# Replacements in a nanobody against a DUF1844 protein

The target is a DUF1844 domain-containing protein from Planctomycetota.

Target sequence: MSETEATILSRLVDPETPTLSEEAARSILAMRFSADDEATMHVLLDKANAGTITPDEQEVADTYERIGHMLALMQSKARLSLKDSPSAA

Starting nanobody, numbered sequentially along its chain: QVQLQESGGGLVQPGGSLRLSCAASGFTSFIDVMGWFRQAPGKEREFVAASILIDGSTNYADSVKGRFTISTDNAKNTVYLQMNSLNSGDTAVYYCAAAFFRGYDADDEDDYNYWGQGTQVTVSS

Computed backbone of the complex, before any changes:
Amino acid sequence: MSETEATILSRLVDPETPTLSEEAARSILAMRFSADDEATMHVLLDKANAGTITPDEQEVADTYERIGHMLALMQSKARLSLKDSPSAA
Amino acid sequence: QVQLQESGGGLVQPGGSLRLSCAASGFTSFIDVMGWFRQAPGKEREFVAASILIDGSTNYADSVKGRFTISTDNAKNTVYLQMNSLNSGDTAVYYCAAAFFRGYDADDEDDYNYWGQGTQVTVSS
């Protein structure tokens, strides 16, 4: 994932601003890749480590990394939003 | 292939401390969670602690809360487990584990994609 893309995603998600409702935050924390996508990521990572990944496969891996990073940022914002609810026990 | 290697296990007296390390080697691009599990003889493997790498969020099993501290270095290649106030109930093989983008469900061993070989911790009187 390029440095420019990471910067754009951080600005878009704004994970340090805890503005999500409790319901929205919990829904975002429940989001996860499908089993098929996880199997694909596993295969791509193994190929990258073996040095056998093709340019087309690398583009798919870059796409997963980009989307996964966005999910991680969204979930970071969600965790902060739930933590920043001082009346919640 | 991602490889996880634990170190720092050993024999310690009750009340003592140990620091476990787990180094990840290879490409770790999709790894967002690193954690520790343990298995005592004759028992099922149980969750100990996890850290979500993007923001450093942590989760601990109740049995270790306040005594153990998970941390990661800035490179996201290594996770640590500082174990203080050890007692005989902490004797186990400790496994490092890593998971793809997982969010809040970091305490379920079935969600972890990669596992280390384990390191023995023995607390003996």

Everything said here about structures and binding comes from computed predictions, not measurements.

## Round 1

In the starting binder, I52 and S57 both touch target R79, while D111 forms a salt bridge with target R32. What does I52N/S57R/D111K do?

Predicted affinity falls sharply, and no reliable pose emerges. Two positive charges are introduced where the binder met arginines, so repulsion is a plausible cause. The starting design remains the current lead.

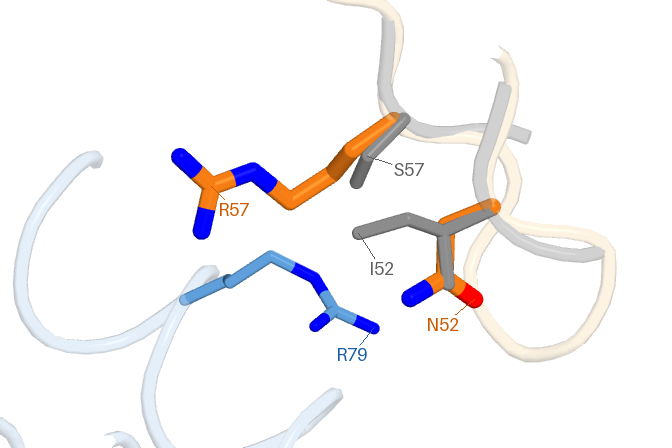
S57R and I52N overlaid on the earlier pose near target R79, with old side chains gray, new ones orange and target residues blue. Here and below, any dashes link polar atoms that lie close in one sampled model; only those that persist from model to model count as bonds in the text.

## Round 2

Binder S29 rests against target E65, and binder D55 hydrogen-bonds to target S76 and pairs with R79. How does S29R/D55S fare?

The variant is expected to be a much weaker binder. R29 gains salt bridges to target D62 and E65, and S55 keeps the hydrogen bond, but the salt bridge to R79 disappears. That loss may outweigh the gains.

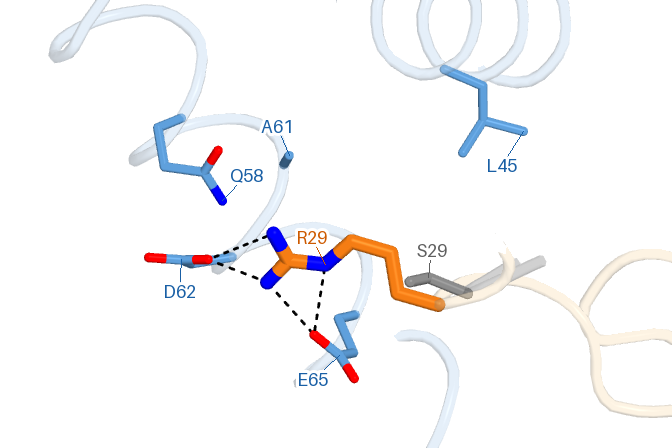
S29R with target A61, D62 and E65.

## Round 3

Binder F27 contacts target A48 and N49, F101 lies against target F33, G68 and A72, and R102 pairs with target E38 near the like-charged R32. What follows from F27I/F101Y/R102K?

Predicted affinity rises, and this becomes the current lead. I27 adds target L45 to its contacts, Y101 trades A72 for M41, and K102 keeps the salt bridge. Binder Y114 also switches its hydrogen bond from target H42 to D46. Better nonpolar packing may explain the gain, though no single replacement can take the credit.

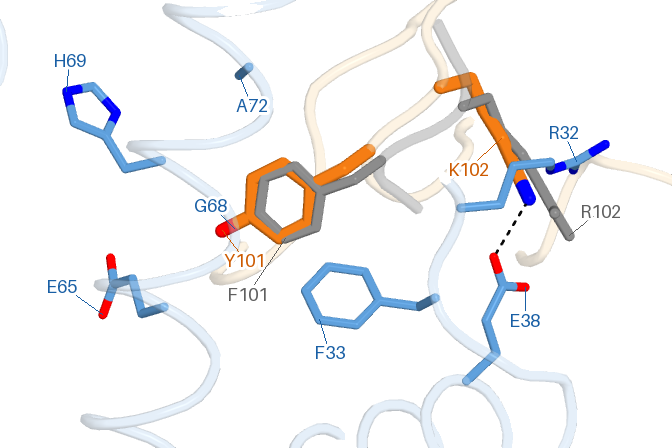
F101Y and R102K with target R32, F33, E38 and G68.

## Round 4

Binder F30 nestles among target M41, L45, A61, Y64 and E65, while binder D55 holds target S76 and R79. What is the effect of F30Y/D55L?

The pair is predicted to be severely damaging, leaving no trustworthy pose. Leucine cannot form aspartate's polar bonds, and tyrosine brings a hydroxyl into a largely nonpolar pocket. Either could be responsible.

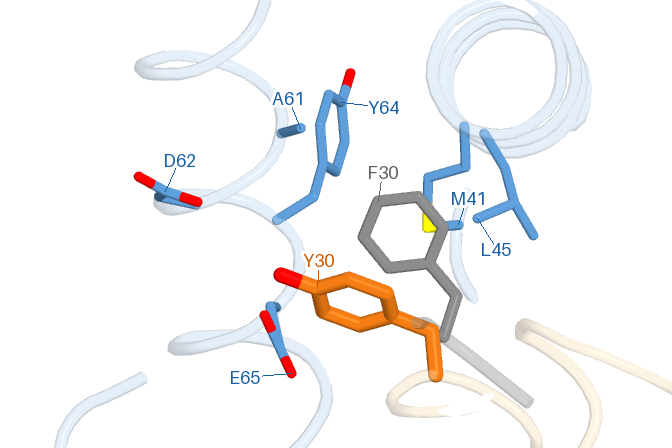
F30Y overlaid on the earlier pose, among target M41, L45, A61, Y64 and E65.

## Round 5

Binder Y101 touches target F33, M41 and G68, and the backbone of binder G103 hydrogen-bonds to target Q75 and R79. How does Y101F/G103N compare with the current lead?

The predicted effect is negative. F101 misses M41, and N103 reaches target M31 and R32 but loses the bond to R79. Binder K102 also loses its salt bridge to target E38, suggesting that the CDR3 loop has shifted unfavorably.

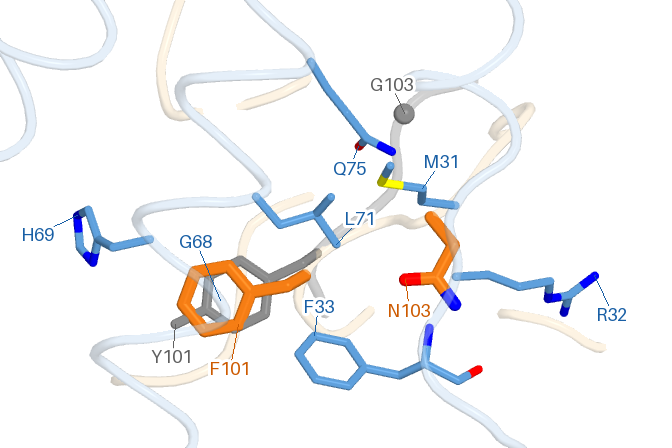
Y101F and G103N with target M31, R32, F33, G68 and Q75.

## Round 6

Binder D55 and G103 both engage target R79, and binder Y114 lies against target H42 and L45 while bonding to D46. What happens with D55I/G103P/Y114R?

Predicted affinity falls steeply, and the complex cannot be placed with confidence. Isoleucine removes a charge, proline restricts the backbone and lacks an amide hydrogen, and arginine replaces an aromatic ring. The blame cannot be divided among them.

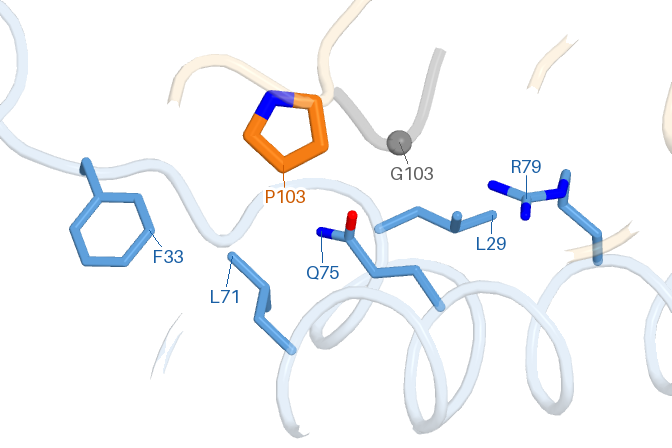
G103P overlaid on the earlier pose, near target Q75 and R79.

## Round 7

Binder D55 bonds to target S76 and R79, and binder Y101 sits against target F33, M41 and G68. What comes of D55A/Y101W?

This is expected to be a far weaker binder, with no dependable pose. Alanine gives up both polar interactions, and tryptophan may be too bulky for the tyrosine's site.

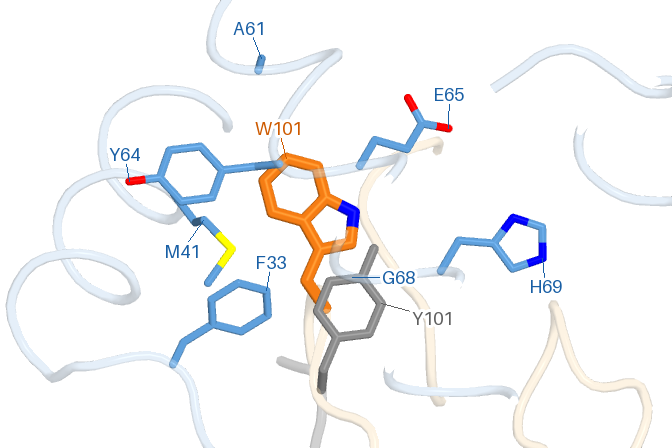
Y101W with target F33, M41 and G68.

## Round 8

Binder I54 covers target A72 and L73, K102 pairs with target E38, and Y104 touches target L29 and R32. How does I54Y/K102F/Y104F perform?

The combination is predicted to be strongly deleterious, and its pose is unresolved. Phenylalanine cannot pair with E38, and a tyrosine at 54 may crowd the target helix, but neither explanation is tested separately.

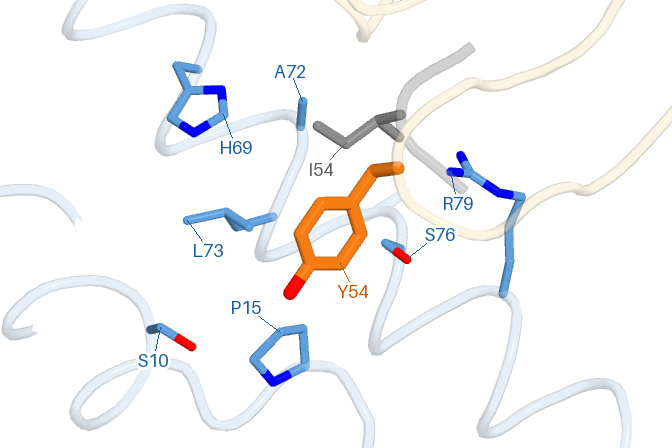
I54Y with target H69, A72, L73 and S76.

## Round 9

Binder S57 hydrogen-bonds to target R79, while binder N113 only grazes target E38 and H42. What does S57A/N113H change?

The pair is predicted to be beneficial and is carried into the current lead. H113 hydrogen-bonds to E38 and leans against H42, A57 still touches R79, and binder I31 picks up target L45. The histidine's fuller engagement is a likely contributor, and the serine's hydrogen bond appears dispensable.

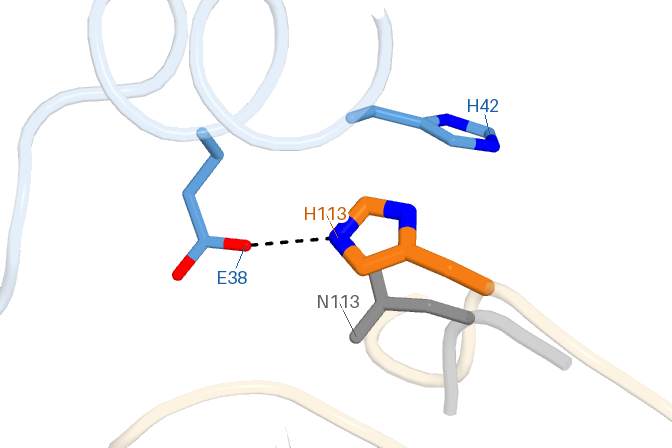
N113H with target E38 and H42.

## Round 10

Binder I52 and D55 both meet target R79, and binder D111 pairs with target R32. Where does I52S/D55V/D111N leave the design?

Predicted affinity falls a long way. Neither S52 nor N111 keeps a stable contact, and V55 touches target L73 and S76 without polar bonds. Binder A57 also leaves R79. The loss of both salt bridges and of the packing around R79 probably accounts for the decline.

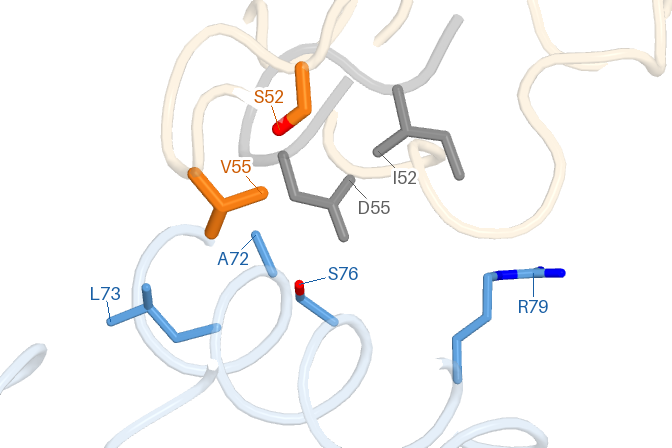
D55V and I52S with target L73, S76 and R79.

## Round 11

Binder F30 occupies the pocket around target M41, L45 and Y64, and binder Y101 also reaches M41. What results from F30Y/Y101F, which adds one hydroxyl and removes another?

The predicted effect is strongly negative. Y30 loses M41 and Y64, while F101 loses M41 and G68 and gains A72 on the target. The backbone bonds from binder G103 to target Q75 and R79 also vanish. The two rings do not seem interchangeable, although their effects cannot be separated.

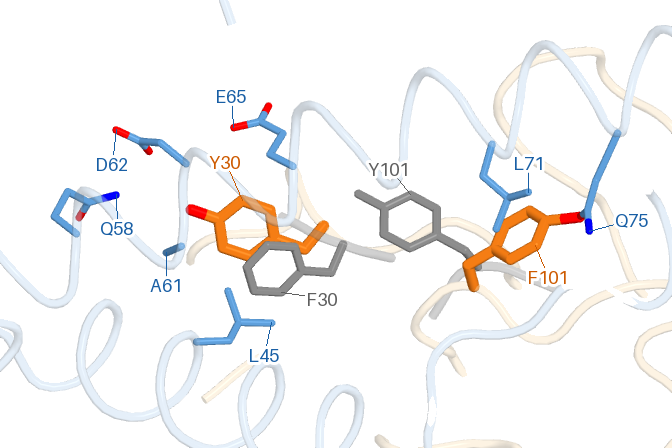
Y101F and F30Y with target L45, A61, E65 and Q75.

## Round 12

Binder F30 spans the pocket from target M41 to Y64, and binder Y104 rests on target L29. What is the result of F30M/Y104R?

The pair is predicted to be neutral, so the current lead stands. M30 retains target M41, L45 and E65 but not A61 or Y64, and R104 still touches L29. Flexible, nonpolar methionine may be a passable substitute, or a gain at one position may mask a loss at the other.

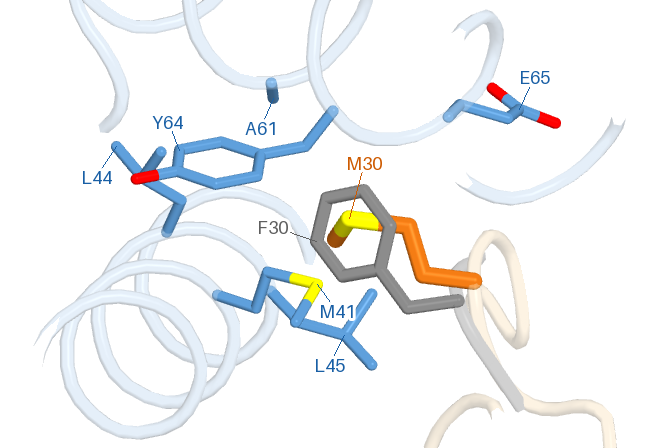
F30M with target M41, L45, A61, Y64 and E65.

## Round 13

Binder S29 only brushes target L45 and E65, and binder Y104 contacts target L29. How does S29T/Y104R turn out?

The variant is expected to be a stronger binder and becomes the current lead. T29 settles against E65, perhaps helped by its extra methyl group. R104 leaves L29 and lies near the like-charged target R26, so its contacts explain no gain. Which replacement helps remains open.

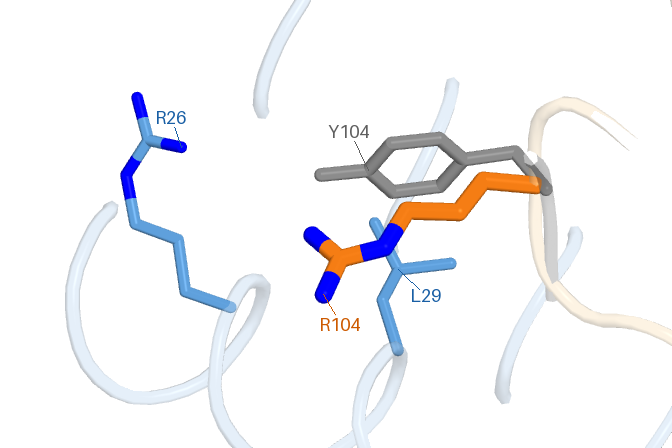
Y104R with target R26 and L29.

## Round 14

Binder F30 and F100 both press on target M41 and L45, and F100 also touches H42. What does F30V/F100R do to the complex?

Predicted affinity falls drastically, with no credible pose. Valine is probably too short for the pocket, and arginine puts a charge against a largely hydrophobic patch.

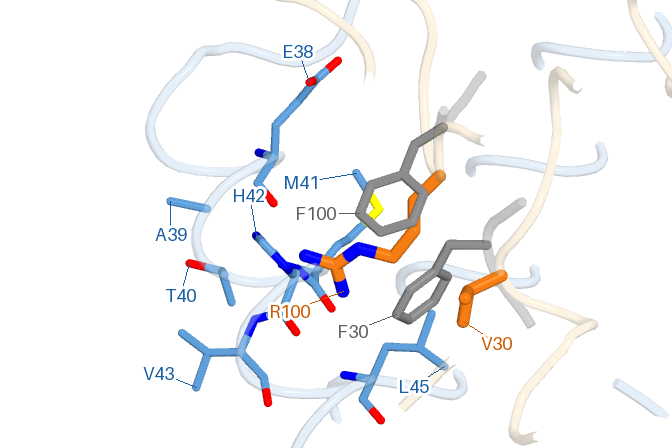
F30V and F100R overlaid on the earlier pose, with target M41, H42 and L45.

## Round 15

Binder G26 makes only a glancing contact with target N49, whereas binder D55 bonds to target S76 and R79. What is expected of G26H/D55W?

It is predicted to be highly damaging, and the binder's placement is uncertain. Histidine may strain the CDR1 backbone, but the recurring suspect is the loss of D55, whose charge tryptophan cannot supply.

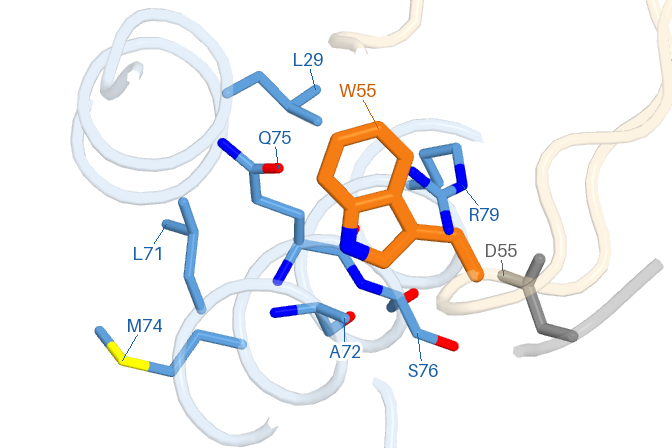
D55W overlaid on the earlier pose, with target A72, S76 and R79.

## Round 16

Binder I27 touches target L45, A48 and N49, F30 fills its pocket on the target, and K102 pairs with target E38. How does I27V/F30M/K102I fare?

A weaker binder is expected. V27 keeps the same partners, M30 again misses target A61 and Y64, and I102 only skims target R32 and Q75. Since F30M is part of a neutral pair in round 12, the lost salt bridge is a reasonable suspect, though reduced packing may contribute.

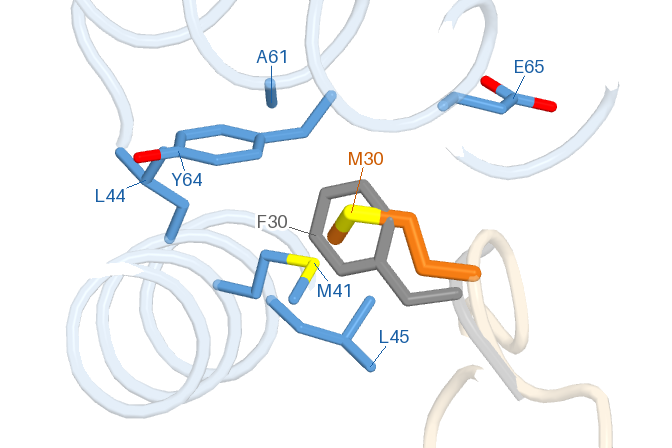
F30M with target M41, L45, A61, Y64 and E65.

## Round 17

Binder I27 contacts target L45, A48 and N49, T29 meets target E65, and Y101 lies against target F33, M41 and G68. What follows from I27F/T29S/Y101P?

The predicted effect is markedly negative. F27 loses L45, S29 still meets E65, and P101 retains only G68. Binder K102 also parts from target E38. The first two replacements restore starting residues, so suspicion falls mainly on proline, which removes the aromatic ring and may reshape CDR3.

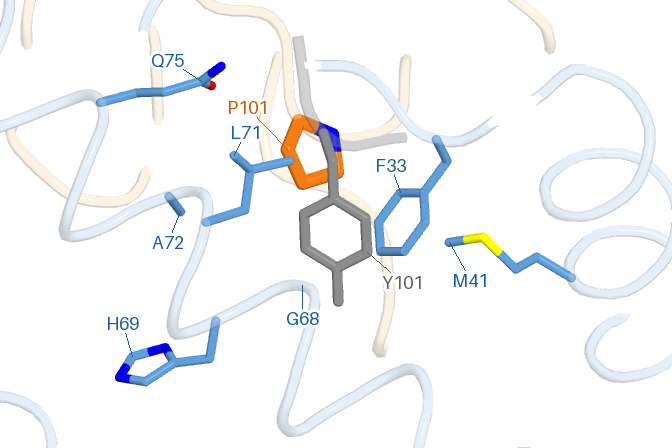
Y101P with target F33, M41 and G68.

## Round 18

Binder F100 lies on target M41, H42 and L45, and binder Y101 on target F33, M41 and G68. What does F100L/Y101F bring?

Predicted affinity falls substantially. L100 no longer reaches L45, while F101 keeps the tyrosine's partners. Hydrogen bonds from binder G103 to target Q75 and from binder H113 to target E38 are lost, suggesting that the loop as a whole sits less well.

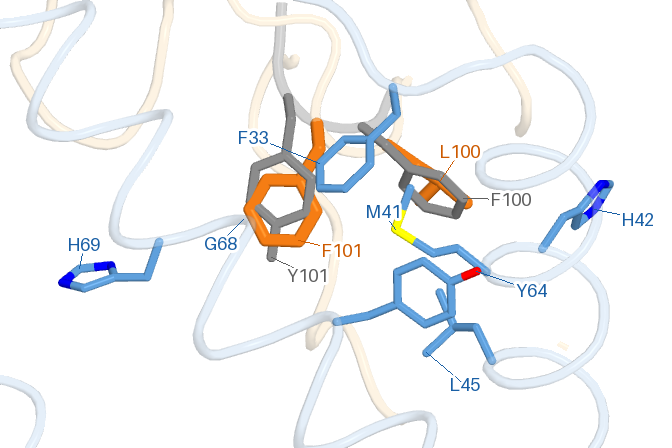
F100L and Y101F with target F33, M41, H42, L45 and G68.

## What the predictions favor

The best design is the one from round 13, which carries F27I/S29T/S57A/F101Y/R102K/Y104R/N113H. It is expected to be a much stronger binder than the start, and its interface is modelled with confidence.

Its sequence is: QVQLQESGGGLVQPGGSLRLSCAASGITTFIDVMGWFRQAPGKEREFVAASILIDGATNYADSVKGRFTISTDNAKNTVYLQMNSLNSGDTAVYYCAAAFYKGRDADDEDDYHYWGQGTQVTVSS

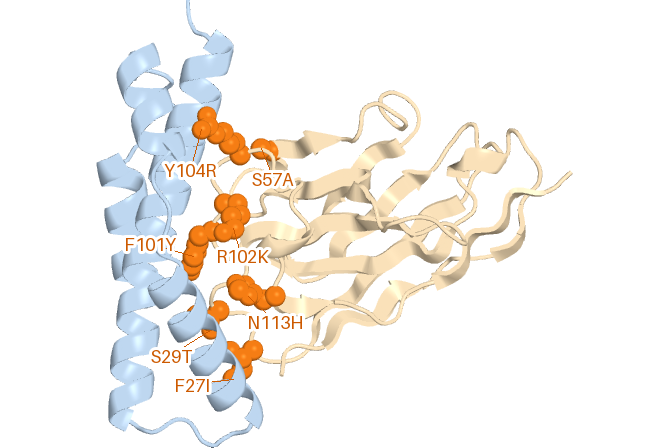
The final complex, with the target pale blue, the binder pale orange and side chains that differ from the start as orange spheres.

The predictions favor hydrophobic cover around target M41 and L45, supplied by binder I27, F30, F100 and Y101. Phenylalanine is the best-supported choice at 30 and 100, with methionine possibly tolerated at 30, and tyrosine is preferred at 101. Nearby, binder T29 meets target E65, and Y114 covers target H42 and L45 while bonding to D46.

Around target S76 and R79, the predictions favor aspartate at binder position 55, flanked by nonpolar I52, I54 and A57, with G103 providing backbone hydrogen bonds. Every variant lacking D55 is predicted to bind far more weakly, although each carries other replacements too. Target E38 is best served by a positive side chain at binder position 102 and a hydrogen-bonding histidine at 113.

The predictions argue against removing the charges at binder positions 55 and 102, placing proline at 101 or 103, putting tyrosine or valine at 30, and introducing positive charge at 57, 100 or 111. Because all the replacements come in combinations, these preferences remain inferences.